# A nanobody against a DUF4325 domain-containing protein

The target is a DUF4325 domain-containing protein from the Bacteroidota/Chlorobiota group, possibly a single domain of it.

Target sequence: MLKLIEKYNTTHLSTRTHAKQVFDDLMSLEPSKQVLDFTGIEFSSRSFMVQLYAMLASQHSQARFSNMNDQVEQMYRLALNAYNKPAAFQVSVDIGNAPRVMVLS

Starting nanobody, numbered sequentially along its chain: QVQLVESGGGLVQAGDSLTLSCAASGRTFNIYYLGWFRQHPGKEREFVASISGVSDRTYYADSVKGRFTISRDDVKNMVYLQMNSLKPEDTAVYYCAAVTLAGSPSNPADYDYWGQGTQVTVSS

In silico complex, binder last:
């Protein structure tokens, strides 16, 4: 288990560079112990979570997440959707004669 | 590519307790909810309880609130359903299920992966 607040001494996860460091540290653990513990983490940027999620997903990782607060979970949801359903979340604003492209349900 | 295996079902007396377990394997990293559903004879599957794959948020059907507790062990990749104060009405096949994309925590139609089920029988 990698306890983020203990390992990095921060409550805020904000950069793609930090996400790559977290990924490398997590992958150094045995697969059965690859759990990211978000206890005490107050904030994740979109850039951090999108980068971390993409690295884990592209490696077919079995890593798990635990103890996210609501803000961090929202960024996780954005990252999950951006990686798995990028076209389903496209929205275009109809300006002038341009037609509507997509309506999200 | 998620496999779910339930265990812990059996025959018990009304008022007894029972713990169901669900072992998850395969690509478990993107599981959004893990849940328990049950099916009474001749009826459709109904929601029992679910837990977020990434937080501590839990959801319960009204019929089991206060009696059942869902939990998980992220290191063992296990989900548990502690069932207390069991009633004959709790008799059903219990299924572990998972959804890997955003959806409802309680709608069985949103769940993509299902175990084979474990029978729970509660006698008077």

All structures and binding changes described here are computed predictions, not measurements.

## The loops facing target Gln62 and Glu73

The first step is T28R+V99S. Binder Thr28, in CDR1, grazes target Gln62 and Arg64, while Val99, in CDR3, has no lasting contact. As long as this pair is included, the binder is predicted to underperform the parent, meaning the best design so far. No reliable pose emerges, and this step cannot separate the two replacements.

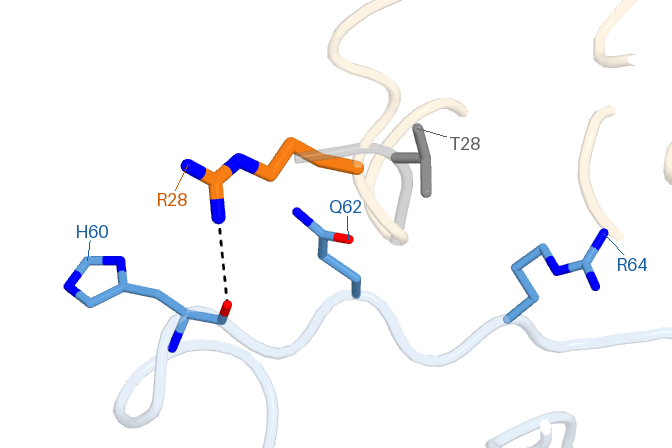
T28R near target His60, Gln62 and Arg64, with the old side chain gray, the new one orange and target residues blue. The close-ups each come from a single predicted structure, whose polar contacts are dashed; only those that persist from model to model count as bonds in the text.

G53I+R57I alters CDR2, where binder Gly53 brushes target Phe65 and binder Arg57 forms a salt bridge with target Asp70. As far as predicted binding goes, the pair is detrimental. The binder's placement becomes uncertain. Isoleucine cannot pair with a carboxylate, so losing the bridge is one plausible cost.

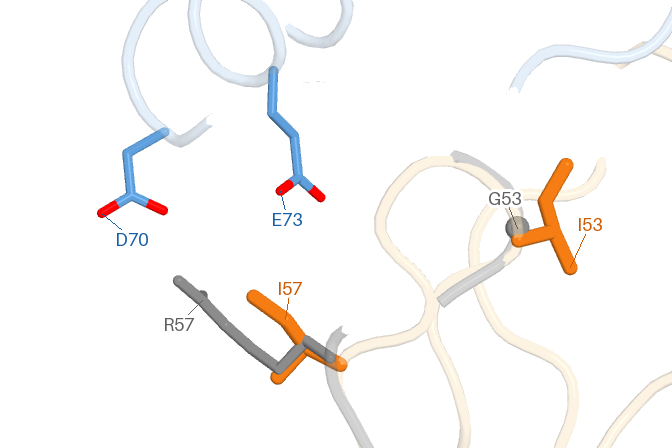
G53I+R57I with target Asp70 and Glu73.

S52K lengthens binder Ser52, which lies in light contact with target Glu73. Applied to this binder, it is predicted to harm binding. There is no dependable pose to inspect. Although lysine complements glutamate in charge, its long chain may not fit where serine sits.

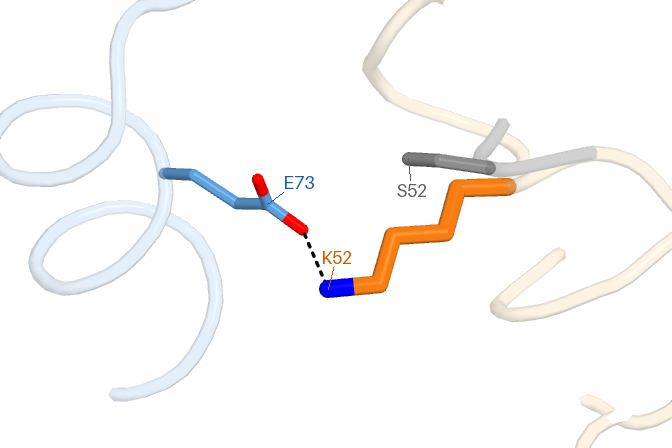
S52K beside target Glu73.

In S55P+L101Q, binder Ser55 starts out hydrogen-bonded to target Glu73, and binder Leu101 rests against target Asn84 and Lys85. With these replacements, the binder is expected to fall behind the parent. Its position is unresolved. Proline removes a hydroxyl and constrains the backbone, while glutamine makes a nonpolar contact polar; either could matter.

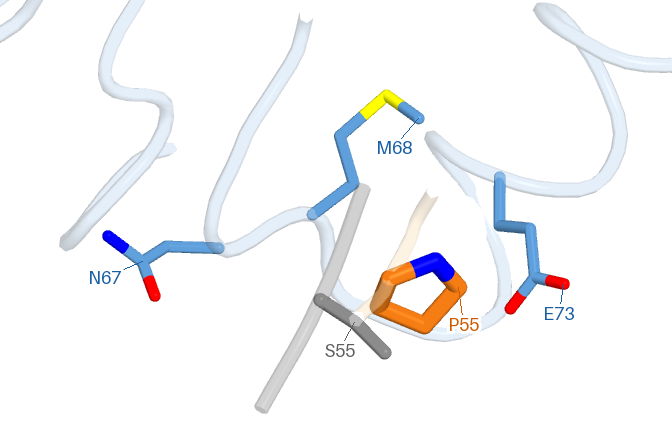
S55P with target Asn67, Met68 and Glu73.

## The hydrophobic patch and its neighboring helices

F29T+R57A changes binder Phe29, which lies against target Tyr53, Leu56, Ala57, Ala63 and Phe65, together with Arg57, the partner of target Asp70. For predicted binding, the combination is unfavorable. No convincing complex is obtained. Threonine probably covers the largely hydrophobic patch poorly, but the salt bridge is removed at the same time.

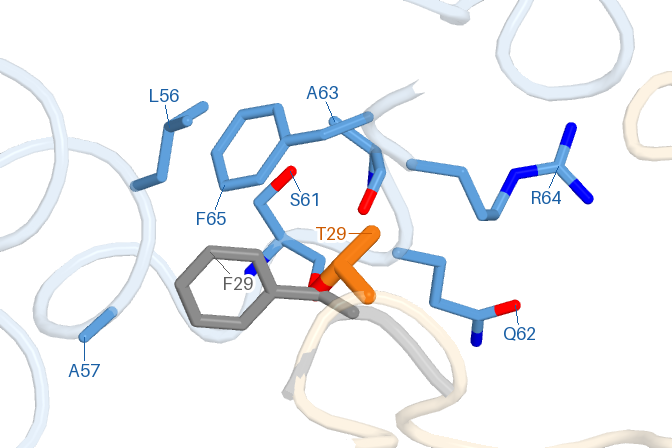
F29T, overlaid on the parent's pose, with target Leu56, Ala57, Ala63 and Phe65.

V54L+R57F again changes the partner of target Asp70, along with binder Val54. This valine nestles against target Phe65, Met68, Glu73 and Tyr76, and makes backbone-to-backbone hydrogen bonds with Asn67 and Met68. Applied here, the pair is predicted to weaken binding. The pose is again uncertain. A longer side chain might displace that backbone pairing, and phenylalanine offers the aspartate no charge.

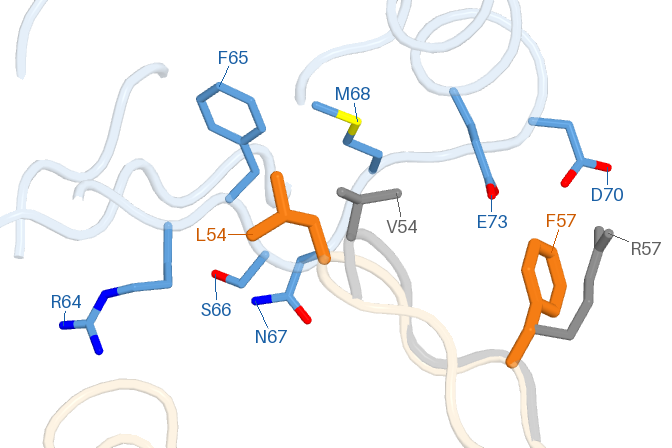
V54L+R57F, overlaid on the parent's pose, with target Phe65, Asn67, Met68, Asp70 and Glu73.

Y32D+L101D replaces binder Tyr32, which leans on target Tyr76 and hydrogen-bonds to Arg77, and binder Leu101, which meets target Asn84 and Lys85. As long as both aspartates are present, the binder is predicted to trail the parent. It finds no well-defined placement. Nearby positive charges on the target apparently do not compensate for the loss of aromatic and aliphatic surface.

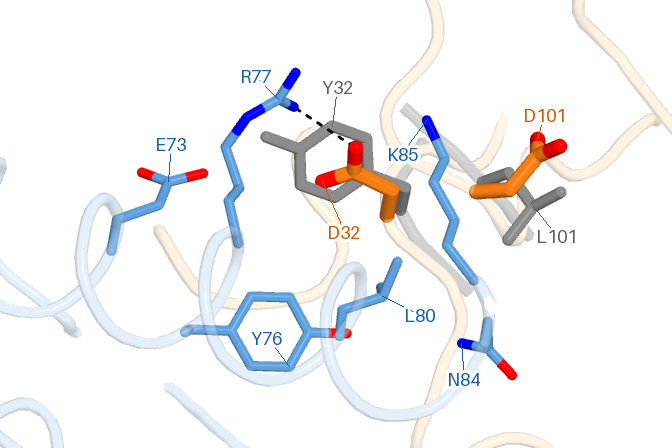
Y32D+L101D with target Tyr76, Arg77, Asn84 and Lys85.

F29L+T100N changes binder Phe29 on the hydrophobic patch and Thr100, which skims target Leu80. As far as computed binding goes, the pair is neutral, and the parent stays. The pose shifts, leaving Leu29 without a consistent contact and Asn100 just reaching target Leu80 and Asn84. Binder Arg27 gains a hydrogen bond to target Tyr53, and Thr28 engages target Gln62. These gains may offset the packing that binder Tyr32 and Leu101 lose on target Tyr76 and Asn84.

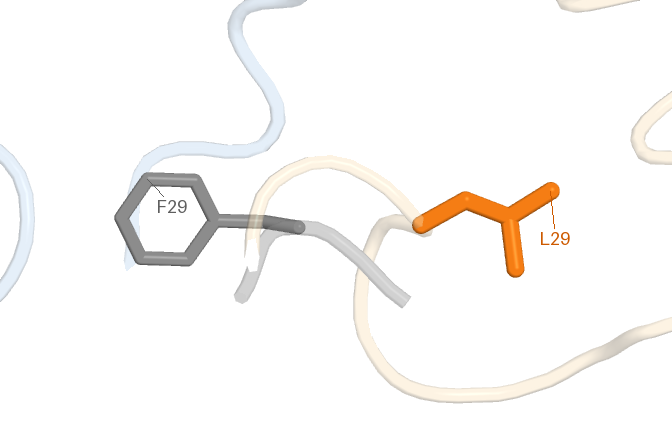
F29L, with the old binder overlaid on the new pose and no target residue near enough to draw.

S52A+V54L removes the hydroxyl of binder Ser52, beside target Glu73, and extends Val54, which sits against target Phe65, Met68, Glu73 and Tyr76. In this binder, the pair is predicted to be detrimental. No trustworthy pose results. Leucine at 54 has now appeared in two unfavorable combinations, which suggests limited room without proving it.

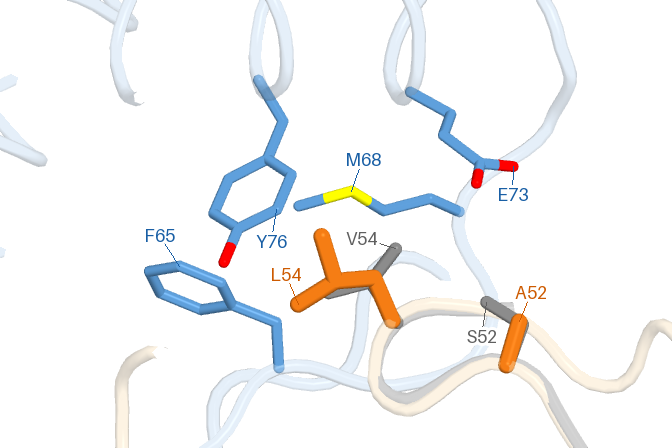
S52A+V54L, overlaid on the parent's pose, with target Phe65, Met68, Glu73 and Tyr76.

F29L+S106Y revisits binder Phe29 on the hydrophobic patch and changes Ser106, a CDR3 residue with no regular target contact. With this pair, the binder is expected to track the parent closely, so neither replacement is kept. Leu29 covers target Tyr53, Leu56, Ala57 and Phe65, and its backbone hydrogen-bonds to Tyr76. Binder Asn30 gains a hydrogen bond to target Tyr53, while Tyr106 remains unengaged. An aromatic ring at 29 therefore seems dispensable.

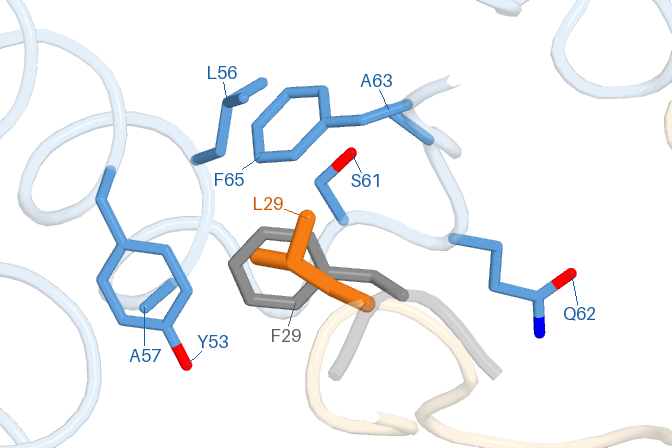
F29L with target Tyr53, Leu56, Ala57 and Phe65.

N30S+T100R concerns two light contacts: binder Asn30 with target Tyr53, Tyr76 and Leu80, and binder Thr100 with that same leucine. For modelled binding, the pair is detrimental. The complex is poorly defined, and such faint original contacts do little to explain the loss.

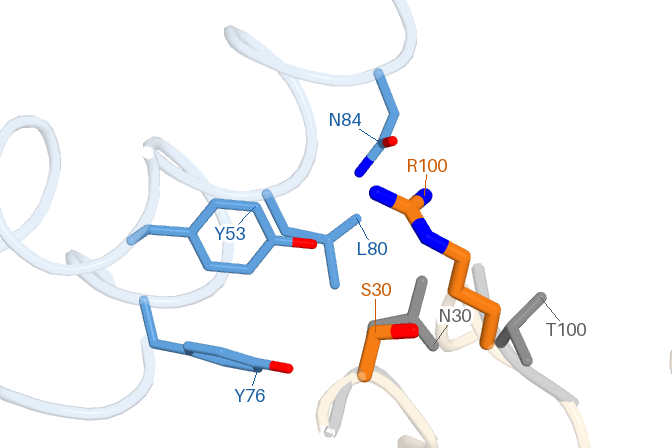
N30S+T100R, overlaid on the parent's pose, with target Tyr53, Tyr76, Leu80 and Asn84.

## Around target Gln62, Arg64 and Phe65

T28R now comes alone, replacing the binder threonine that grazes target Gln62 and Arg64. Applied to this binder, it is predicted to benefit binding, and the variant becomes the parent. Arg28 hydrogen-bonds to target Gln62, and binder Leu101 gains packing on target Leu80. The longer reach seems to outweigh the like charge of nearby target Arg64. By comparison, the first step's loss points to V99S, alone or in combination, perhaps through an effect on CDR3's shape.

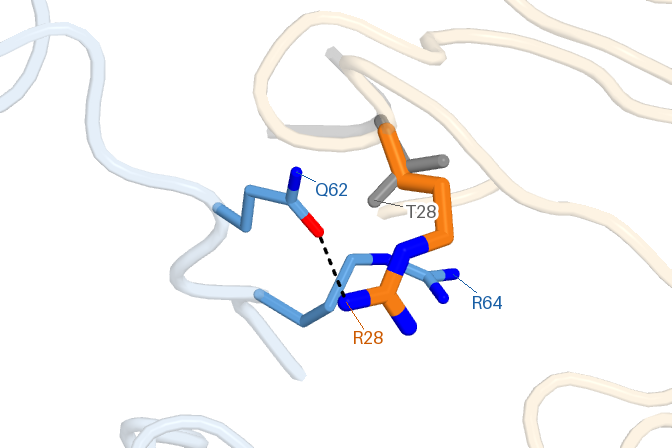
T28R with target Gln62 and Arg64.

G26A+G53L adds side chains at binder Gly26, whose backbone hydrogen-bonds to target Gln62, and Gly53, which brushes target Phe65. As long as both are included, predicted binding stays close to the parent's, and the parent is retained. Ala26 loses the bond, and Leu53 still only skims the phenylalanine. Binder Asp56 gains packing on target Ser66, while binder Asn77 loses a hydrogen bond to target Arg64. Position 53 apparently tolerates bulk, which turns suspicion toward R57I in the second step, although isoleucine and leucine differ in shape.

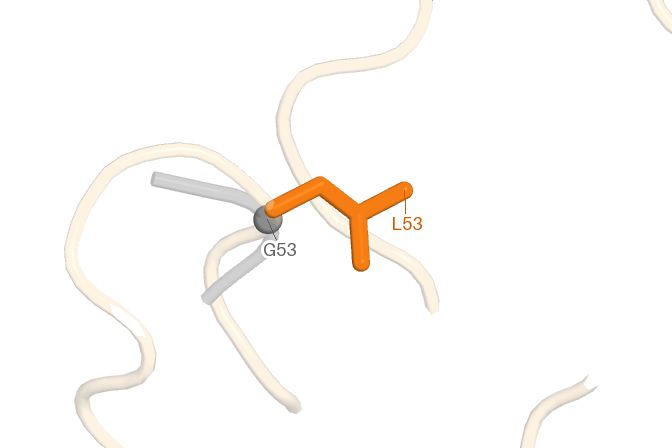
G53L, with no target residue near enough to draw.

F29L+G53N changes binder Phe29, which in this parent rests on target Tyr53, Leu56, Ala57, Ser61 and Phe65, and Gly53, at the edge of Phe65. As far as predicted binding goes, the pair is strongly beneficial, and both replacements are carried forward. Leu29 packs on the same residues except Ala57, and its backbone hydrogen-bonds to target Tyr53 and Tyr76. Binder Asn53 only lightly meets target Phe65 and Tyr76.

The neighbors rearrange too. The backbone of binder Ile31 bonds to target Tyr76, and binder Tyr32 leaves target Glu73 and Tyr76 to pack on Leu80 and hydrogen-bond to Asn81. Binder Asn77 loses its bond to target Arg64. CDR1 seems to seat more favorably, but F29L was neutral in earlier pairings, so the gain may depend on Asn53 or the inherited Arg28.

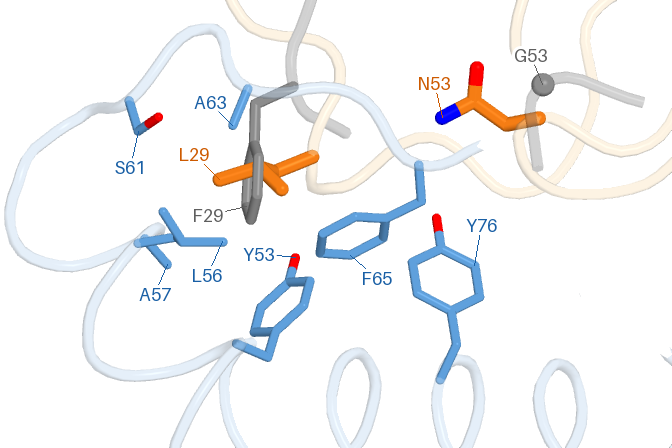
F29L+G53N with target Tyr53, Leu56, Ser61, Phe65 and Tyr76.

## CDR1 and the helix carrying target Tyr76

Y32W+V54I enlarges two binder residues. Tyr32 packs on target Arg77 and Leu80 and hydrogen-bonds to Asn81 and the Arg77 backbone; Val54 holds its place against target Phe65, Met68, Glu73 and Tyr76. Applied to this parent, the pair is predicted to be severely detrimental. No credible pose remains. Tryptophan lacks tyrosine's hydroxyl, and either larger side chain could crowd its site.

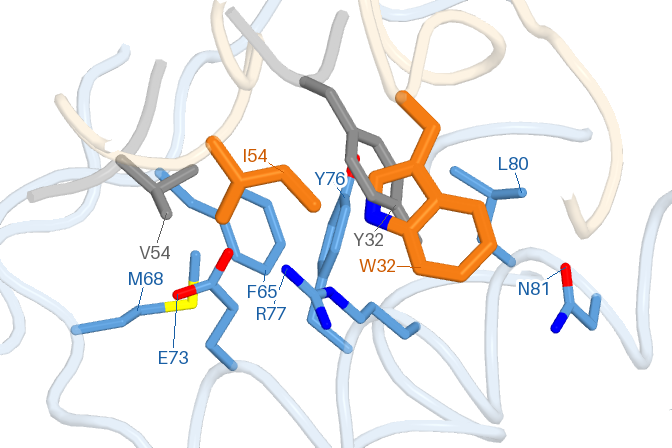
Y32W+V54I with target Phe65, Met68, Tyr76, Arg77, Leu80 and Asn81.

L29I swaps isomers at binder Leu29, which covers target Tyr53, Leu56, Ser61 and Phe65 and bonds through its backbone to Tyr53 and Tyr76. With isoleucine here, the binder is predicted to fall far below the parent. Ile29 keeps most of the packing, trading target Ser61 for Ala57, but loses the backbone bond to target Tyr53. Binder Tyr32 returns to target Tyr76, hydrogen-bonds to Arg77 and releases Asn81. Branching next to the backbone probably disturbs how the whole loop sits.

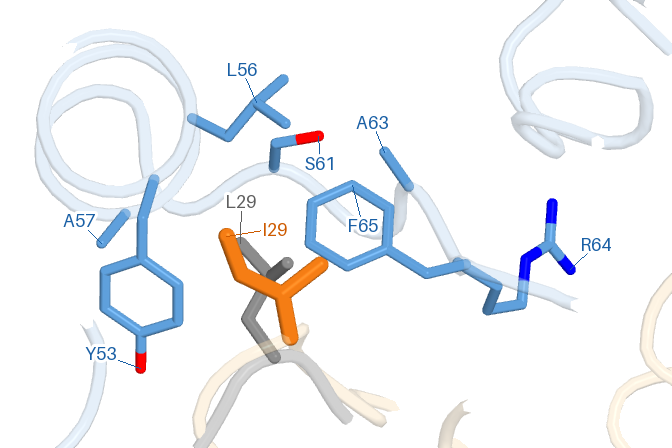
L29I with target Tyr53, Leu56, Ala57, Ser61 and Phe65.

I31V+Y32W shortens binder Ile31, whose backbone bonds to target Tyr76, and enlarges Tyr32, which engages target Arg77, Leu80 and Asn81. For computed binding, the combination is highly unfavorable. The binder cannot be placed reliably. Valine could in principle keep a backbone bond, so tryptophan, shared with the other large loss involving position 32, is the likelier cause, though it is never tested alone.

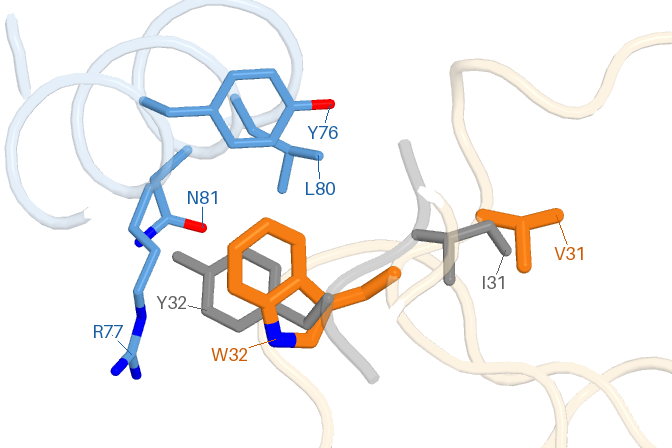
I31V+Y32W with target Tyr76, Arg77, Leu80 and Asn81.

R27N+A102S changes two peripheral binder residues: Arg27 brushes target Ala57 and Ser61, and Ala102 brushes target Asn81 and Lys85. Applied to this binder, the pair is predicted to improve binding, and it is kept. Asn27 lies lightly against target His60, Ser61 and Gln62, while Ser102 has no persistent contact. Binder Asn77, in the framework, regains its hydrogen bond to target Arg64. That may contribute, but the replaced residues' own contacts do not explain the gain.

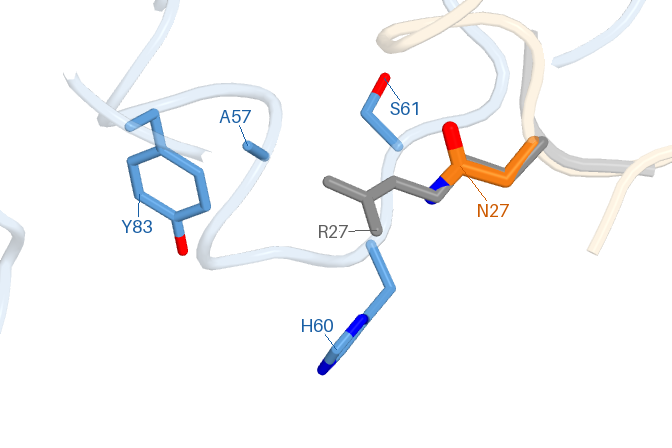
R27N with target Ala57, His60, Ser61 and Tyr83.

## The assembled interface

The best design overall carries R27N+T28R+F29L+G53N+A102S. It is predicted to bind far better than the starting nanobody, with moderate confidence in the modelled interface.

Its sequence is: QVQLVESGGGLVQAGDSLTLSCAASGNRLNIYYLGWFRQHPGKEREFVASISNVSDRTYYADSVKGRFTISRDDVKNMVYLQMNSLKPEDTAVYYCAAVTLSGSPSNPADYDYWGQGTQVTVSS

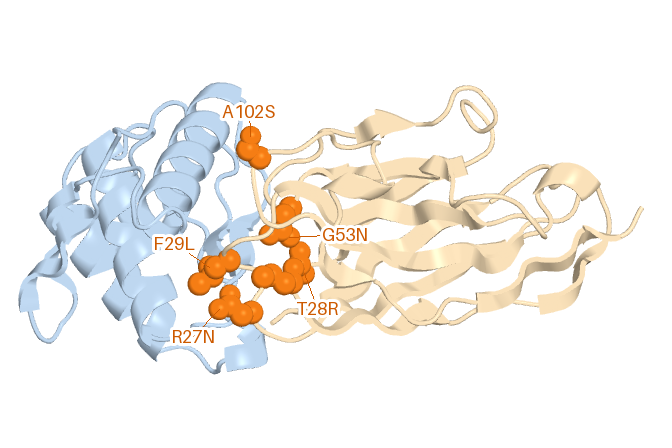
The whole final complex, with the target pale blue, the binder pale orange and side chains that differ from the start as orange spheres.

The predictions favor an interface carried mainly by CDR1 and CDR2. Binder position 29 suits a hydrophobic side chain on target Tyr53, Leu56, Ala57, Ser61 and Phe65. Leucine does best, in the company of Arg28 and Asn53, with the backbone at 29 and 31 hydrogen-bonded to the target's tyrosines. Arginine is favored at 28, where it ends up packed on target Arg64. Tyrosine at 32 offers a ring to target Arg77 and Leu80 and a hydrogen bond to Asn81.

In CDR2, the predictions favor a compact valine at 54, with its backbone paired to target Asn67 and Met68. Small hydroxyl-bearing residues at 52 and 55 bond to target Glu73, and arginine at 57 bridges to Asp70 and Glu73. Framework Asp74 and Asn77 hold target Arg64, while CDR3 contributes Leu101 against target Asn84.

The clearest replacements to avoid are isoleucine at 29 and lysine at 52, each unfavorable alone, followed by serine at 99. Evidence from paired replacements also argues against enlarging Val54, removing the charge at 57, putting tryptophan or aspartate at 32, or making 101 polar.